Mutating a minibinder against a DinB-like protein

The target was a DinB-like domain-containing protein from a Planctomycetales bacterium, or possibly one domain of it.

Target sequence: MSMKEQFKAALQFSRNYSSGLFKNFESADEWVYQANPAANHALWCMGHIAYADNFWVSLFDSEKAHSPEGYKELFGAGSEPQGDASKYPAPEKVFEYFNERRDMLLALLDSFSEEDFAKATTGDAAENFPTYGDVLNASVWHETLHAGQASIASRGLNKPPLLR

Starting minibinder: SDDDDFFDFDNFTLFQQLLYILMEKGNENYKDLFRQLLKLAKKHGSKYYLRIIEQQYRFMMKFEGLDDDDDDLLDEFAKYKS

A model of the two together, with the target as the first chain:
């Protein structure tokens, strides 16, 4: 199995979990529900994963990166979840961005040759993610970690588990 | 260097088990979470996943607001570099 096929499988594995989980949240109050005062809520997790996908895209092709106004403050690094649903875009809008940014990331991955996975990243990302392959790994682990945080909210709302 | 510097999906079952820990144990106690990931990767002797787990932990420290009052976990990662 090529590295491209392995990364496509890994990204699909993490996205299948996260996208399935986010379908459990319906009302505005459910989306901003915090299981405890320190918890990240599902809307923040979804937006944060999407905003991070945009960051991963920017490391591969900065001309393909974009974010809606206000998303950096709401979902970017260092942002904190707010318990007031009125502070956020509609969850459907965030879900559109979440899907679209992953589609862009996958399109870039599909364009890579096997040599590209060892290609060096530049700028501030190079310290943490020296290669393009490291960026793709980061996208899988970051998504899964934050989806796991959202699963705590899902369980606190008594939603059906995705994993048994 | 060795295969440790590149992606190693030869043990896809271990990959899935590590991600299941993230999915099941998703919480804001990142040190406890990463200790469980480290324990599993050590049990399997996977230098590749030990490197990936450390990389993700350092990312969380730098960019996700992880509090670093006592970081014996970085010392644990240092033991497995060769």

All structures and binding effects described here were computed by a model, and none was measured at the bench.

Trial 1 combined F9E and Q16I, and the pair underperformed the starting design in silico. The binder's loop residue Phe9 had rested against target Gln6, whereas glutamate found no steady partner. Ile16, in the first helix, lay against target Phe13 as the glutamine had. Further along, the binder's backbone lost its hydrogen bonds to target Ser151 and Arg155. Trading an aromatic contact for an unpaired charge was a plausible cost, but neither mutation was tested alone. The starting design remained the reference.

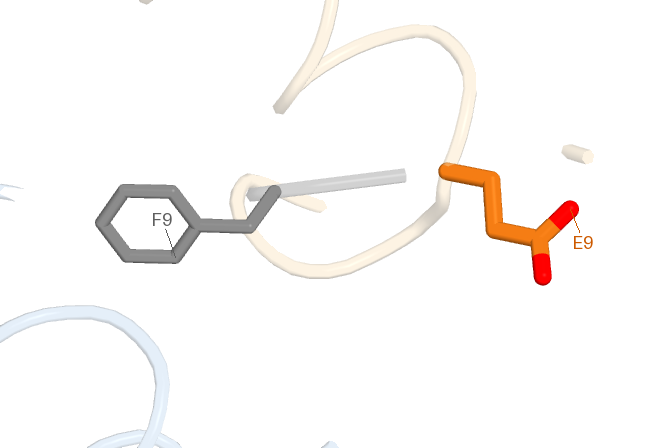
F9E, with the old binder laid onto the new pose and no target residue near enough to draw; in the close-ups, old side chains are gray, new ones orange and target residues blue. The close-ups each come from a single predicted structure, whose polar contacts are dashed; the description keeps to bonds found in a majority of the models.

In trial 2, L18M with I52T greatly reduced predicted binding. Leu18 in the binder's first helix and Ile52 in its third had both leaned on target Trp141. Both replacements still reached that ring, and Thr52 added a hydrogen bond to target Asn137, but binder Leu19 lost touch with Trp141 and binder Met23 with target Phe13. A more flexible side chain and a smaller, more polar one may together have fitted the tryptophan less snugly.

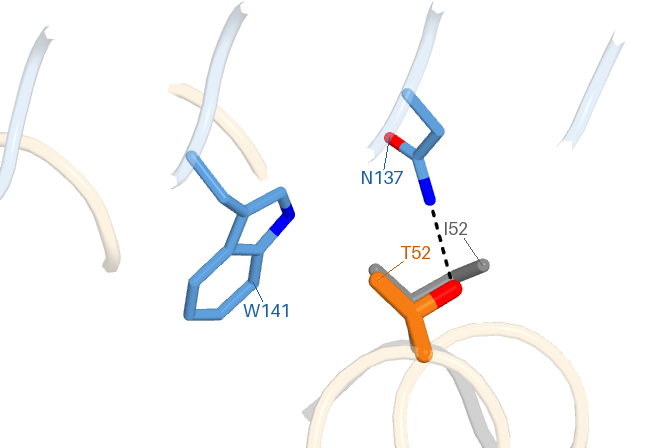
I52T beside target Asn137 and Trp141.

Trial 3 brought in M23I and M60F, and the predicted effect was strongly negative. In the reference, Met23 of the binder's first helix reached target Phe13, Tyr17, Thr144 and Leu163, while Met60 of the third helix touched target Leu145. The variant could not be placed on the target with confidence, so its contacts could not be read. Branched isoleucine and bulky phenylalanine are both less adaptable than methionine, and either might have spoiled the fit.

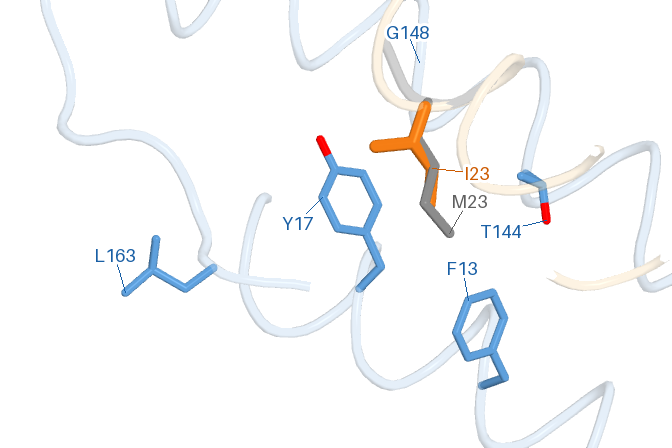
M23I among target Phe13, Tyr17, Thr144, Gly148 and Leu163.

Trial 4 tested Q55Y, which was predicted to weaken binding severely. Gln55, in the binder's third helix, had lain against target Asp134 and hydrogen-bonded to it, and with tyrosine no reliable binding mode emerged. Tyrosine can also donate a hydrogen bond, but from the far end of a rigid ring, so it was probably a poor substitute for a flexible amide beside this carboxylate.

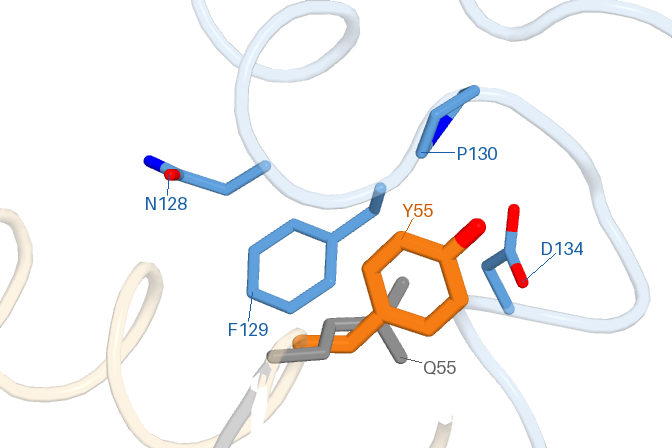
Q55Y with target Asn128, Phe129, Pro130 and Asp134.

F7W and L19A, paired in trial 5, underperformed in silico by a wide margin. The binder's loop residue Phe7 had contacted Met3 and Phe7 of the target, and Leu19 in its first helix had spanned target Phe13, Trp141 and Thr144. Here too the modelled complex was too uncertain to interpret. Alanine would be expected to leave a gap between the aromatic rings, and tryptophan could have crowded the loop, but their effects could not be separated.

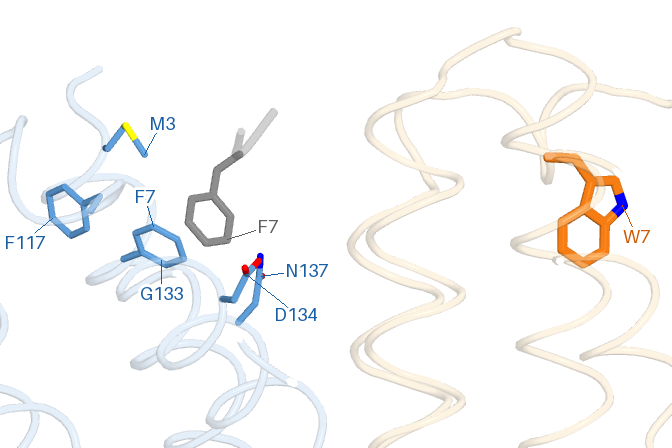
F7W, with the variant laid onto the earlier design's pose, near target Met3, Phe7, Phe117, Gly133, Asp134 and Asn137.

With L33W in trial 6, predicted binding was sharply reduced. Leu33, in the binder's second helix, had touched target Leu145, and tryptophan did so too. However, binder Leu22 came away from Leu145, binder Glu28 left target Ala39, and the backbone hydrogen bond from binder Met23 to target Ser151 disappeared. The large ring seemed to keep its own contact at its neighbours' expense.

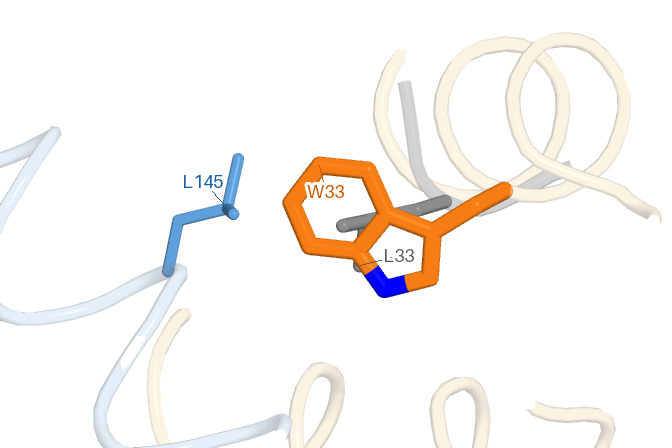
L33W next to target Leu145.

Trial 7 introduced Q56S, with a large negative predicted effect. Gln56, in the binder's third helix, had lain against target Trp141. Serine kept that contact and added a hydrogen bond to the same residue, but the binder shifted on the target. Its Phe15 left target Ala10 and Val140 and its Phe9 left target Gln6, while new contacts formed, including binder Phe12 with target Ala10. A short polar side chain may have filled too little space to hold the original arrangement.

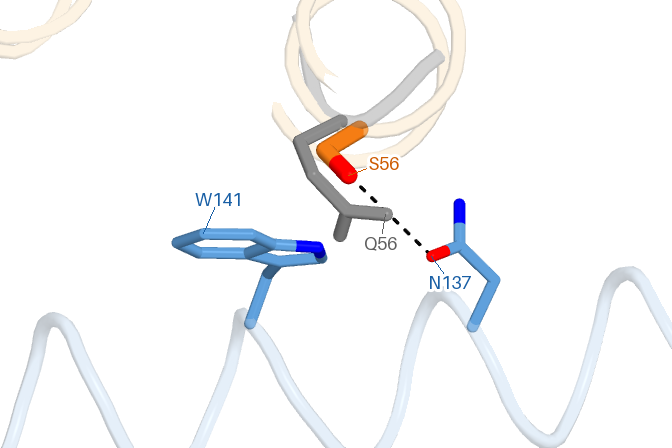
Q56S by target Asn137 and Trp141, with the old binder laid onto the new pose.

Trial 8 made Q56M at the same position, and it outperformed the reference in silico. Where glutamine had contacted only target Trp141, methionine also reached Phe129, Ala138 and His142. Binder Phe59 lost its contact with His142, and the Phe7 residues of the two chains parted. Methionine is about as long as glutamine but nonpolar, which probably let it settle among the rings without burying an unsatisfied amide. The Q56M design became the reference.

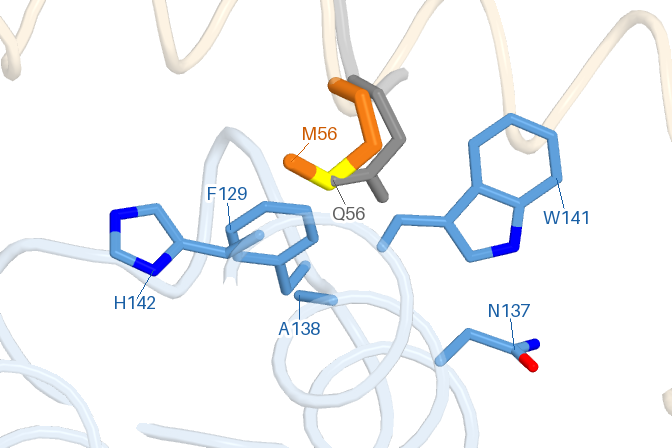
Q56M among target Phe129, Asn137, Ala138, Trp141 and His142.

In trial 9, D4L was predicted to weaken binding greatly. Neither aspartate nor leucine at this position in the binder's N-terminal loop held a steady contact with the target. Elsewhere, binder Phe15 lost target Ala10, Ile53 lost Trp141 and Met56 lost Phe129, although the two Phe7 residues met again. The local contacts did not explain so large an effect.

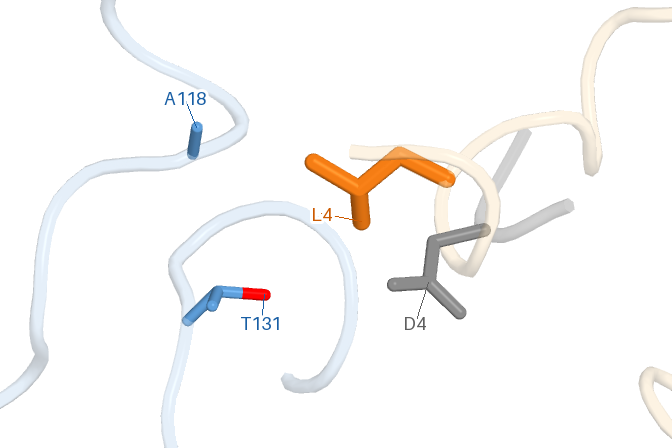
D4L with target Ala118 and Thr131.

Trial 10 joined M23Y to K25M, and the variant fell far short of the reference in silico. Binder Met23 had lain against target Phe13, Tyr17 and Thr144, with a backbone hydrogen bond to Ser151. Tyrosine gave these up and rested on target Leu145, Gly148 and Ile152, while binder Tyr30 lost its hold on Leu145. In the following loop, Lys25 had had no steady partner, and Met25 only grazed target Arg155. The tyrosine ring apparently did not fit where methionine had been.

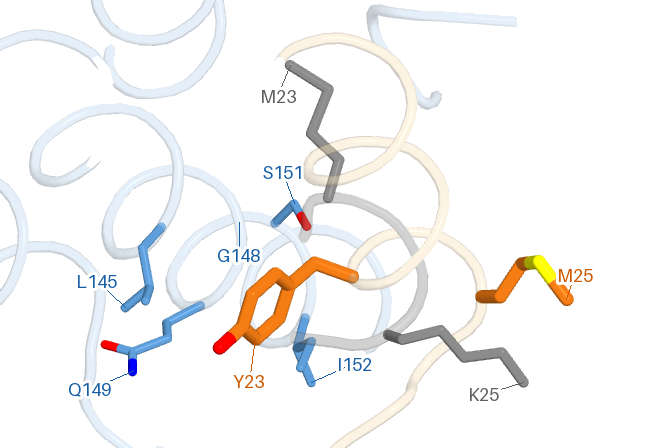
M23Y and K25M with target Leu145, Gly148, Gln149, Ser151 and Ile152, the old binder being laid onto the new pose.

Trial 11 took K25M alone, and predicted binding was reduced. Neither side chain engaged the target steadily, so the contacts offered no explanation. The loss was smaller than in trial 10, which suggested that Tyr23 had added a penalty of its own there.

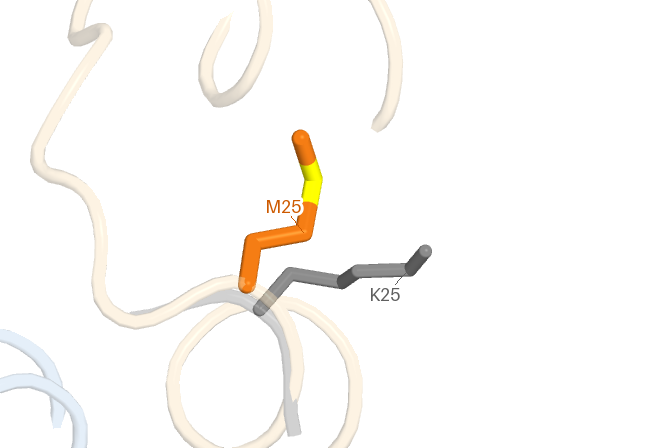
K25M, with no target residue near enough to draw.

Trial 12 paired F6I with E64D, and predicted binding was improved. In the reference, the binder's loop residue Phe6 touched target Met3, while isoleucine had no lasting contact. Glu64, in the third helix, had hydrogen-bonded to target His48, His142 and His146, while the shorter aspartate merely brushed His146. Since both positions lost contacts, these did not account for the gain. Drawing a carboxylate back from the histidines might have eased the cost of burying it, but neither mutation could be credited alone. Both joined Q56M in the new reference.

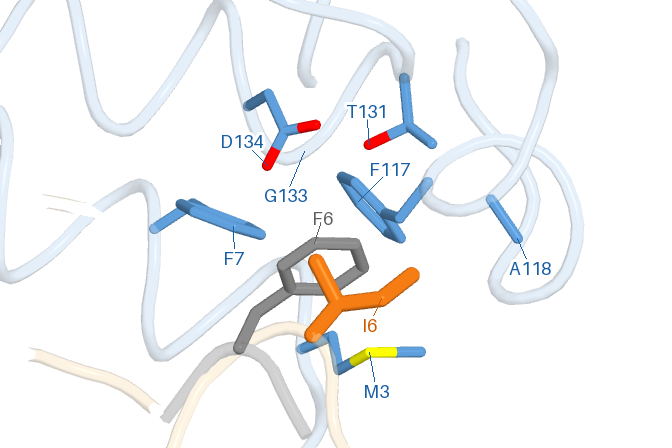
F6I near target Met3, Phe7, Phe117, Ala118, Thr131, Gly133 and Asp134.

For M23Y with N27Q in trial 13, the predicted effect was heavily negative. Binder Tyr23 kept the contact with target Leu163 and lay against Ala147, Gly148 and Ser151, but abandoned Phe13, Tyr17 and Thr144 and lost the backbone hydrogen bond. The binder's loop residue Asn27 had rested on target Ile152, whereas glutamine only skimmed Ile152 and Gln149. Tyrosine again missed the methionine's site, though the glutamine may have shared in the loss.

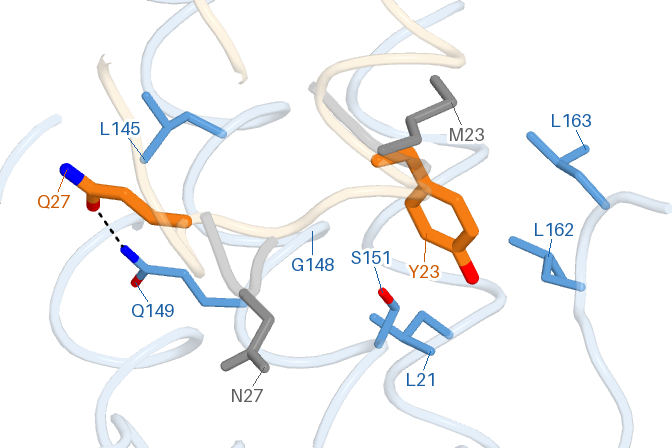
M23Y and N27Q with target Leu21, Leu145, Gly148, Gln149, Ser151, Leu162 and Leu163.

Trial 14 tested M23W, which greatly underperformed in silico. Tryptophan retained target Tyr17, Thr144 and the backbone hydrogen bond to Ser151, but exchanged Phe13 and Leu163 for Ala147 and Gly148. Binder Leu33 also lost target Leu145, and binder Gln55 and Met56 both lost target Phe129. This single mutation supported the view that the site suited a slender, flexible chain, and that a bulky ring there disturbed packing well beyond it.

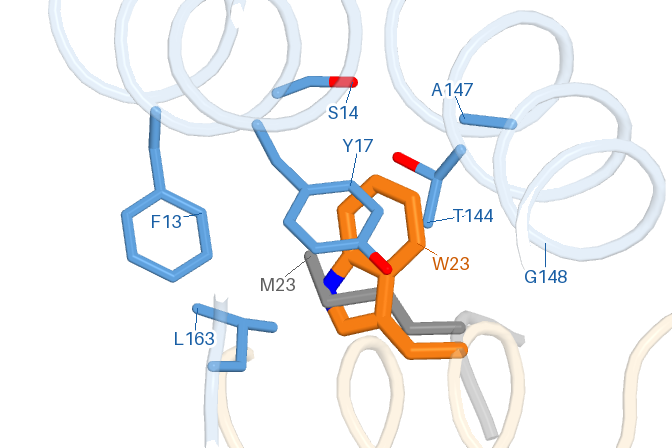
M23W among target Phe13, Ser14, Tyr17, Thr144, Ala147, Gly148 and Leu163.

Trial 15 applied D4L to the updated reference, and predicted binding was again much reduced. Binder Asp4 had no steady partner, and leucine made only a glancing contact with target Met3. The aspartate may have mattered through its charge or the loop's conformation, but the contacts did not reveal a cause.

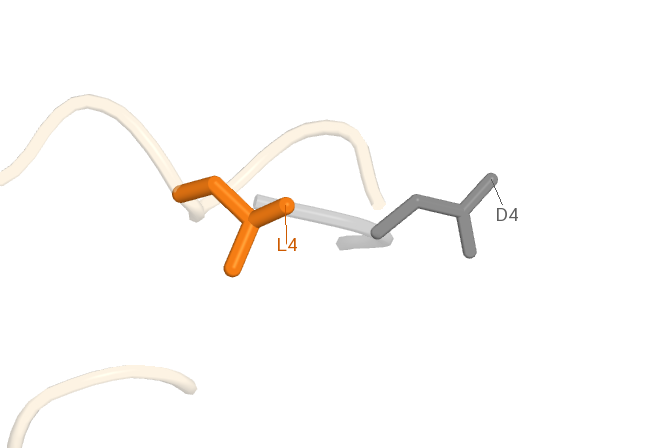
D4L, with the old binder laid onto the new pose and no target residue near enough to draw.

The best design was that of trial 12, carrying F6I, Q56M and E64D. It far outperformed the starting design in silico, and its interface was predicted with confidence.

Final sequence: SDDDDIFDFDNFTLFQQLLYILMEKGNENYKDLFRQLLKLAKKHGSKYYLRIIEQMYRFMMKFDGLDDDDDDLLDEFAKYKS

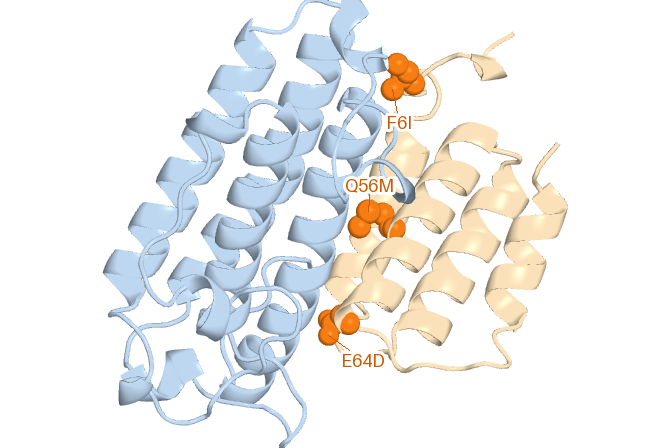
The final complex, with the target pale blue, the binder pale orange and the side chains that differ from the start as orange spheres.

For this target, the predictions favored close nonpolar packing along the helix bearing Trp141, Thr144 and Leu145. Binder Leu18, Leu19, Leu22, Leu37, Ile52 and Ile53 gathered around Trp141, while Tyr30, Leu33, Phe34 and Met60 covered Leu145, and Phe15 lay against target Ala10, Phe13 and Val140. Methionine was preferred at binder position 56, among target Phe129, Ala138, Trp141 and His142, and at position 23, against target Phe13, Tyr17, Thr144 and Leu163. Polar partners completed the interface: binder Arg51 and Gln55 for target Asp134, Tyr48 for Asn137, Tyr30 for Gln149, and the backbone at 23 and 24 for Ser151 and Arg155.

The predictions argued against bulky rings in place of binder Met23, Leu33 or Gln55, a short polar residue at 56, and hydrophobic replacements for Asp4 or Lys25, even though those two had no steady target contact. Isoleucine at 6 and aspartate at 64 were favored as a pair. An added hydrogen bond was no guarantee of better predicted binding when the surrounding packing suffered.